# Side-chain swaps in an antibody Fv against a helix-turn-helix regulator

The site on this helix-turn-helix transcriptional regulator from Lactobacillales poses a mixed chemical problem. Its helices expose valine, methionine, isoleucine and alanine close to aspartates, lysines and polar loops, so a binder must cover nonpolar surface without leaving buried polar groups unpaired.

Target sequence: MYKYLTEVNFEKNSLEYKNILVKLGKNIKHHRIEQDYSLTDVSVMTDISTSYLSKLENGKAPKPSVYTFLKICIAIKMEPRLLFNKVNLFLL

Starting Fv: VH: QVQLQQSGTELVMPGASVKMSCKASGYNITYDLMHWVKQRPGQGLEWIGSIFPVFNTISHNEKFKGKATLTVDESSSTAYMQLSSLTSEDSAVYFCSRPDNTGRASDYWGQGTSVTVSS VL: DIVLTQSPAILSVSPGERVSFSCRASQNIGKGLHWYQQRTNESPRLIIKYTSQLRSGIPSRFSGSGSGTDFTLSINSVESEDIADYYCQQTSTRPYTFGGGTKLELK

Structure prediction before any mutation:
Amino acid sequence: MYKYLTEVNFEKNSLEYKNILVKLGKNIKHHRIEQDYSLTDVSVMTDISTSYLSKLENGKAPKPSVYTFLKICIAIKMEPRLLFNKVNLFLL
Amino acid sequence: QVQLQQSGTELVMPGASVKMSCKASGYNITYDLMHWVKQRPGQGLEWIGSIFPVFNTISHNEKFKGKATLTVDESSSTAYMQLSSLTSEDSAVYFCSRPDNTGRASDYWGQGTSVTVSS
Amino acid sequence: DIVLTQSPAILSVSPGERVSFSCRASQNIGKGLHWYQQRTNESPRLIIKYTSQLRSGIPSRFSGSGSGTDFTLSINSVESEDIADYYCQQTSTRPYTFGGGTKLELK
């Protein structure tokens, strides 16, 4: 069931990397909507554009940083560990 | 217990500036929005804007952009609002308020700071 | 800006009567409408948030309803302590705006 790490392509713009970004974005979007935050609310609190936030939630943001993810978590009161919910680098 | 204690009455000259304070206790001011609201007698309530202290990000009602400056001193747990170029239209009671979890509805209010702009 | 129109400007009622406060928005604001009570010389006090959610500690005689553009605050049996000004506020769209208020007084 396991794949060797050398069999997983984790280069920038790889499908594997893109799929991880999509999962991170879905986790943020789910929490934001569950807590009734709009993209505008988050944008005003973080000074991140609504366009970039939307891209980030869809796994399409260029070069997302840990700092950017943490700013969003602080704004929407999201425990940072939930950012990685159901994210698995080494499995099936 | 959440409390917002505002500074006292201000009597000021037209054209001057005034800076009022809102001291928060019972919670960490750093991680919650602080709203400011204006109330003139007989004219109801107006939302001035908000500040998110941890990132120092500010949202203004466009009507008050350039009139009101919002700041926070996290070390003293105190929010400030400065009003510039005062006119008689600025004579009002000014409230700070802490919103609910979504940053919108105001659960807690300061007691208000009265500003009177005289000749 | 979204305009909130409150009507009537003054409500005069006897103790024990049912009253309703109207707030109409100039465009659809979903459920993003809140109600505040302000007694003379006091700060506003949140009584209902998001149209119908009664704040903890507010008497059950208060209720809210509506959606979209038409909203109602009701007190099913007015008591003397309910004498105040009542304001609606929308927070669906910035800038957040308040209605002009309705004064409740006893006959």

Binder residues carry the prefix HC (heavy chain) or LC (light chain), unprefixed residues belong to the target, and numbering is sequential along each chain. Each step is made on, and compared with, the best design so far, called the reference. All structures and binding changes are computed, and none is confirmed by measurement.

## The HC loops and their LC neighbour

Step 1 combines HC F55W and HC T102V. HC F55, in CDR-H2, rests against T46, K71 and I74, while HC T102, in CDR-H3, only grazes Q35, D36 and Y37. With these swaps, the binder is predicted to grip the target far worse. The model yields no reliable pose, so contacts cannot explain the loss.

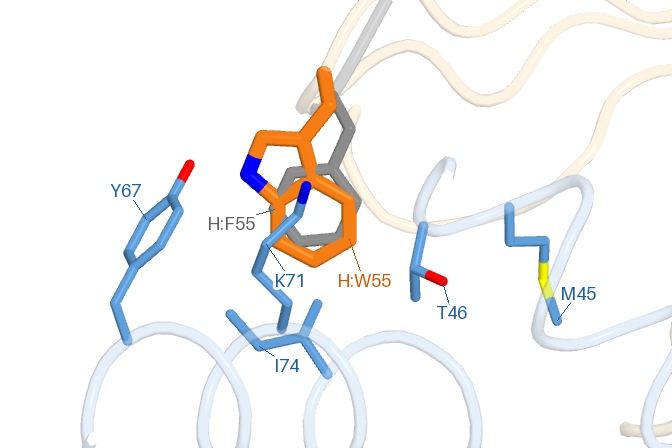
HC F55W near T46, K71 and I74, with the old side chain gray, the new one orange and target residues blue. The close-ups each come from a single predicted structure, whose polar contacts are dashed; the description keeps to bonds found in a majority of the models.

Step 2 pairs HC F55W with HC F52A, which removes a CDR-H2 ring lying on M45 and A75. The pair is evaluated for its effect on binding, and the computed call is strongly unfavorable. The binding mode is again unresolved. Lost cover over M45 is a plausible cause, but it cannot be separated from the effect of the tryptophan.

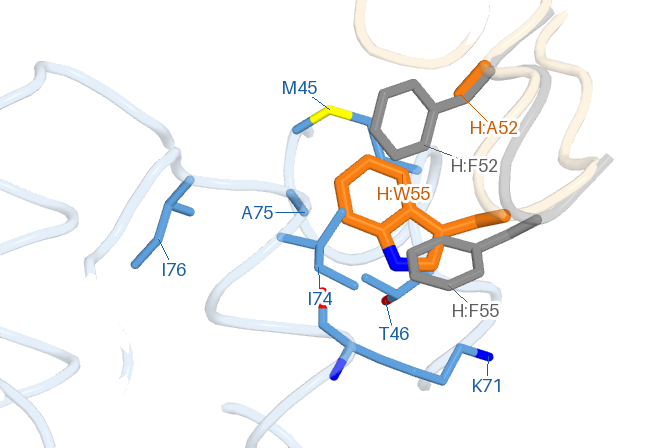
HC F52A and HC F55W, laid onto the earlier design's pose, near M45, K71, I74 and A75.

Step 3 makes HC T102G and HC R104N. The threonine skims the Q35–Y37 loop, and the arginine forms salt bridges with D36 and D41 and a hydrogen bond to the D36 backbone. The predicted affinity exceeds that of the reference, and both swaps are carried forward. HC N104 lies against D41 and bonds to its backbone, while HC G103 gains a main-chain bond with Q35. HC L33 and HC S59 engage V44, although other contacts lapse, including the salt bridge from HC D32 to K77. A flexible glycine and a shorter polar side chain may together let the loop settle closer.

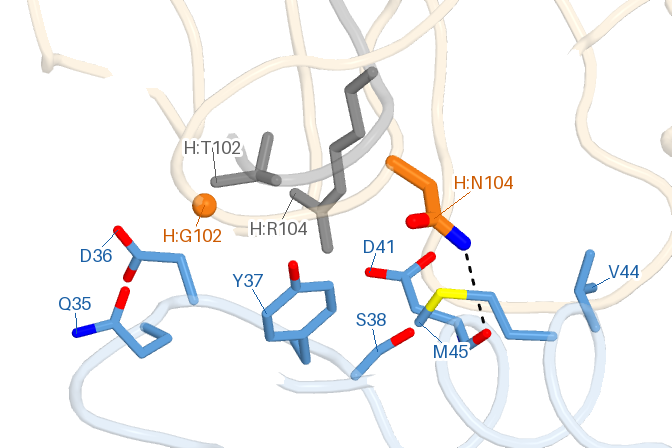
HC T102G and HC R104N near Q35, D36, Y37 and D41.

Step 4 introduces HC N104L, at the residue bonded to D41, and LC T91Y, at a CDR-L3 residue whose backbone bonds to S38. The modelled effect on target engagement is a large reduction. The leucine touches D41 and V44 without the hydrogen bond, the tyrosine only brushes T40, and HC L33 and HC T57 lose their packing on M45. The missing polar anchors probably matter, though either swap could be responsible.

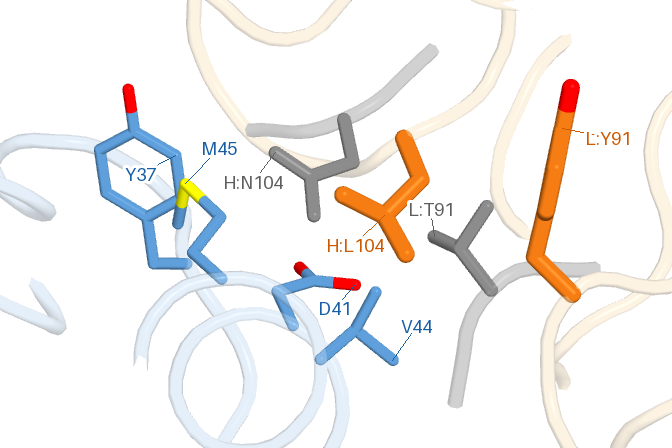
HC N104L and LC T91Y, shown with Y37, D41, V44 and M45.

## CDR-H2 and the helical face

Step 5 tests HC F55W alone, where the phenylalanine now contacts K71 and I74. Its predicted effect on binding is unfavorable. The indole keeps both partners and reaches Y67, and the HC D32 salt bridge to K77 returns. These added contacts do not explain the decline; the ring may be too bulky to sit comfortably.

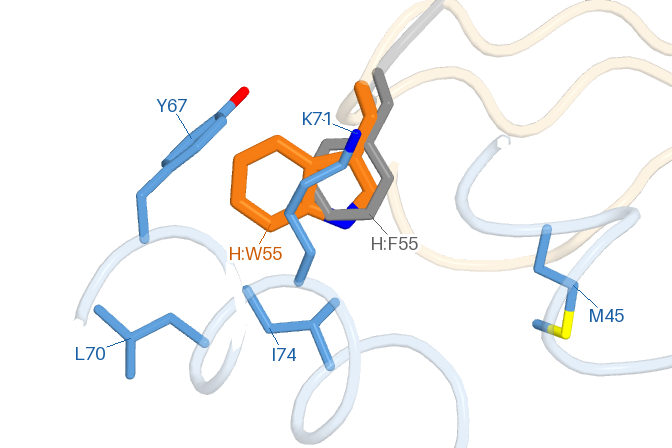
HC F55W near Y67, K71 and I74.

Step 6 makes HC F55L, replacing the same ring over K71 and I74. The computed call is better, and the swap joins the reference. Leucine retains both contacts and adds T46. Since the single swaps rank leucine above phenylalanine and tryptophan below it, this patch appears to suit a compact aliphatic group.

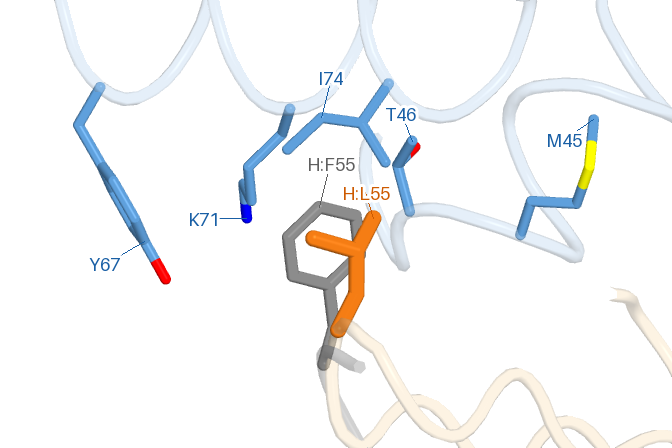
HC F55L near T46, K71 and I74.

Step 7 combines HC V54L and LC R94L. The valine lightly touches I74, and the arginine sits at the edge of T40, S43 and V44. With both leucines, the binder is expected to grip the target worse. HC L54 packs against I74 and LC L94 against T40 and V44, but HC F52 leaves A75 and HC S59 loses its bond to the V44 backbone. The new packing may come at the expense of better-placed contacts.

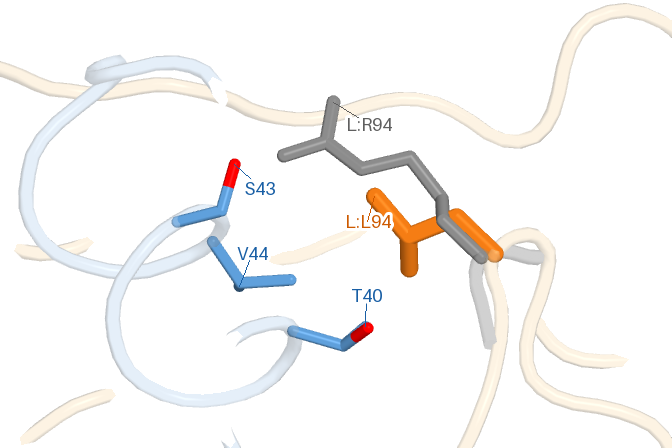
LC R94L near T40, S43 and V44.

Step 8 makes HC F52Y and LC T91Y. The phenylalanine covers M45, I74 and A75, and the threonine backbone bonds to S38. On evaluation, the predicted effect is strongly unfavorable. Those contacts persist, and HC Y52 adds hydrogen bonds to K77 and the I74 backbone, but the bonds from HC S59 to V44 and LC Q53 to D36 disappear. The larger side chains may shift the Fv, so that local gains cost contacts elsewhere.

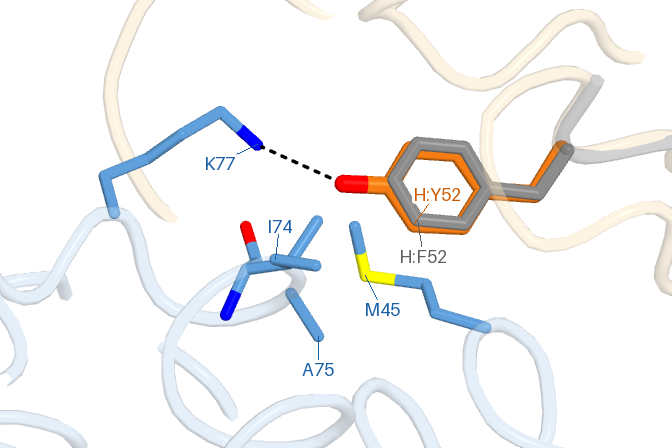
HC F52Y near M45, I74, A75 and K77.

## Around D41, V44 and M45

Step 9 introduces HC L33I, at a CDR-H1 residue resting on M45, and HC G102N, beside Q35, D36 and Y37. The predicted affinity roughly equals that of the reference, which is retained. Isoleucine still covers M45, and asparagine only skims E34 through Y37. Both positions seem to tolerate these changes, suggesting that the glycine is not essential.

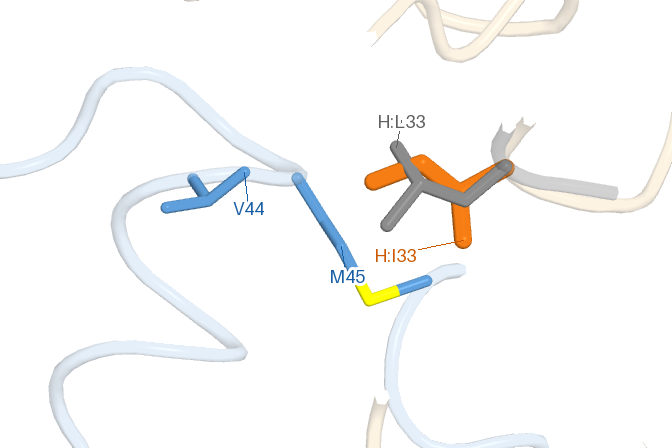
HC L33I near V44 and M45.

Step 10 pairs HC V54F, at the margin of I74, with HC S59Y, replacing a serine that contacts V44 and bonds to its backbone. Modelled engagement falls far below that of the reference. No dependable pose emerges. An aromatic ring could hardly reproduce the short reach of the serine hydroxyl, but crowding at either position is possible.

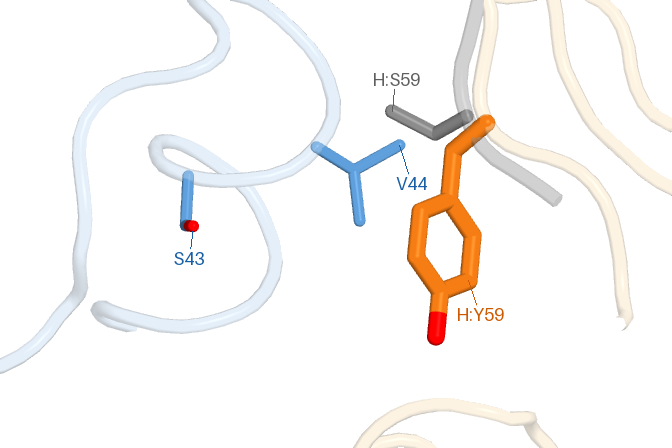
HC S59Y near S43 and V44.

Step 11 makes HC V54L, again beside I74, and HC N104D, where the asparagine bonds to the D41 backbone and lies against D41 and M45. The computed effect on binding is strongly unfavorable, and the Fv cannot be placed with confidence. Aspartate lacks the amide's hydrogen-bond donor and would bring negative charge next to D41. That is a likely penalty, although the leucine may contribute.

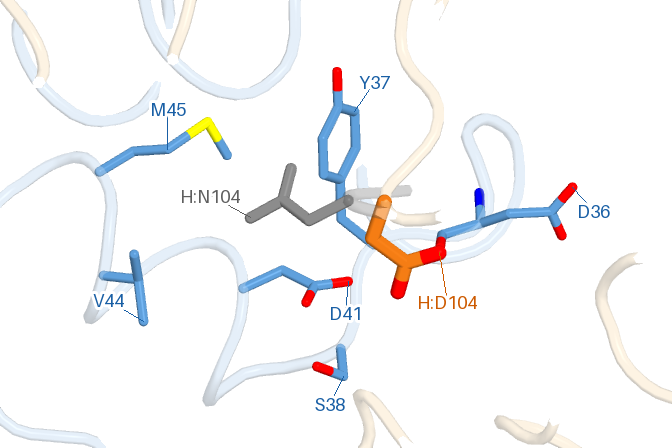
HC N104D, laid onto the earlier design's pose, near D36, D41 and M45.

Step 12 combines HC T57S and LC T91V. HC T57 bonds to the M45 backbone and contacts M45, T46 and D47, while LC T91 bonds to S38 through its main chain. The prediction for the pair is far worse. Serine keeps the hydrogen bond but loses the packing, plausibly for want of the methyl group. Valine keeps S38 and adds a backbone bond to T40. The LC gains further contacts as CDR-H3 loses its hold on Q35 and D41, which suggests a costly shift of the interface.

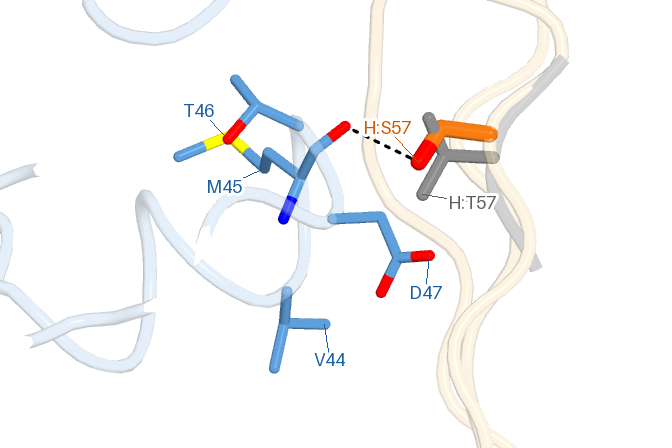
HC T57S near M45, T46 and D47.

## The CDR3 loops and the rim

Step 13 makes HC D100Y, at a position with no persistent target contact, and LC S92E, where the backbone bonds to T40. With these swaps, the binder is predicted to grip the target better, and both enter the reference. The tyrosine also lacks a steady partner, and the glutamate keeps the same backbone bond. The contacts do not explain the gain, although an effect on loop shape is conceivable.

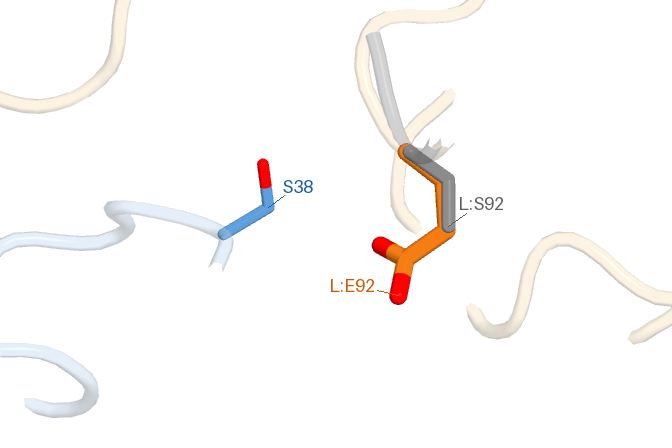
LC S92E near S38.

Step 14 tests HC N104H alone, replacing the amide held against D41. The swap is evaluated for binding, and the computed call is strongly unfavorable. Histidine makes no lasting contact, HC W47 leaves V44, and LC Q53 loses D36, while new bonds form from LC R94 to S43 and HC Y31 to K77. Imidazole can donate a hydrogen bond, so size and geometry probably matter here as well as polarity.

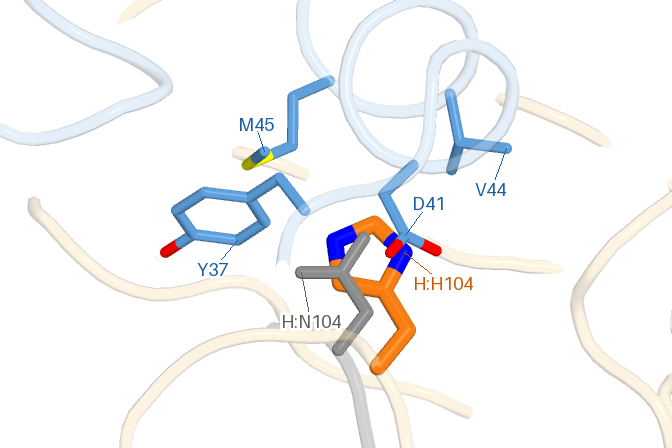
HC N104H near Y37, D41, V44 and M45.

Step 15 pairs HC D32H with HC V54L. In the reference, the aspartate only just reaches K77, and the valine rests on I74. The predicted affinity trails that of the reference by a wide margin. Without a credible pose the cause remains uncertain: removing an acid near K77 and adding bulk at I74 are both candidates.

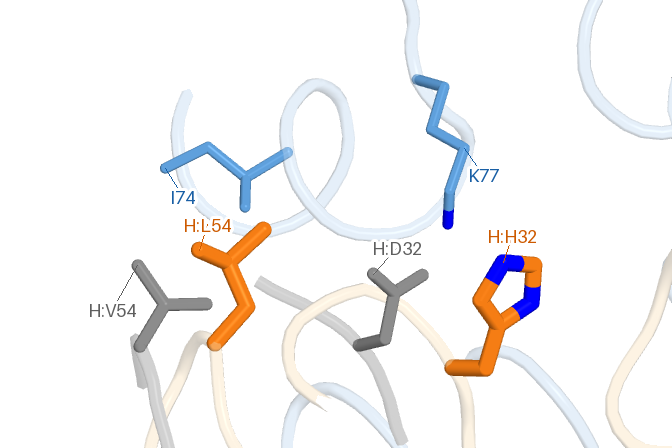
HC D32H and HC V54L near I74 and K77.

## The whole interface

The best design is that of step 13, which carries HC F55L, HC D100Y, HC T102G, HC R104N and LC S92E. It is predicted to bind far better than the starting Fv, and its interface is modelled with confidence.

Final Fv: VH: QVQLQQSGTELVMPGASVKMSCKASGYNITYDLMHWVKQRPGQGLEWIGSIFPVLNTISHNEKFKGKATLTVDESSSTAYMQLSSLTSEDSAVYFCSRPYNGGNASDYWGQGTSVTVSS VL: DIVLTQSPAILSVSPGERVSFSCRASQNIGKGLHWYQQRTNESPRLIIKYTSQLRSGIPSRFSGSGSGTDFTLSINSVESEDIADYYCQQTETRPYTFGGGTKLELK

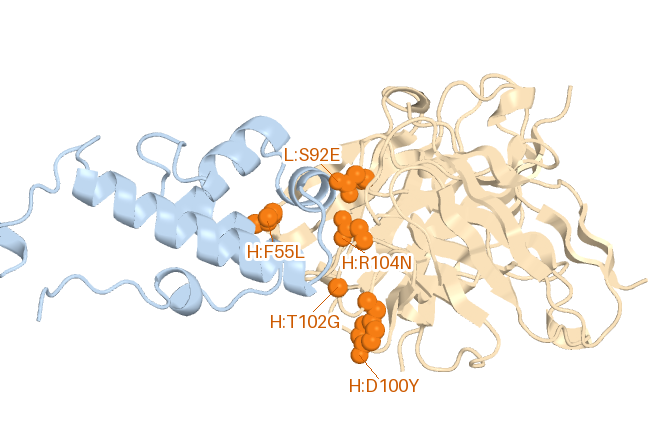
The final complex, with the target pale blue, the binder pale orange and side chains that differ from the start as orange spheres.

The predictions favor closely fitted nonpolar cover on the helices. HC L33, HC W47 and LC Y96 surround V44, HC F52 spans M45, I74 and A75, and HC V54 and HC L55 meet I74. The clearest preference is at HC 55, for leucine over an aromatic ring.

Around this patch, they favor short polar side chains that reach the target's backbone: HC T57 at M45, HC S59 at V44 and especially the neutral amide of HC N104 at D41. Main-chain bonds from HC G103, LC T91 and LC E92 hold Q35, S38 and T40, while LC Y50 and LC Q53 meet D36.

Single swaps argue against tryptophan at HC 55 and histidine at HC 104. Paired swaps warn, less specifically, against leucine or aspartate at HC 104, larger residues at HC 54, HC 59 and LC 91, and replacement of HC F52 or HC T57. Added contacts alone are a poor guide at this site, where the predictions favor covering the helices while keeping the backbone hydrogen bonds intact.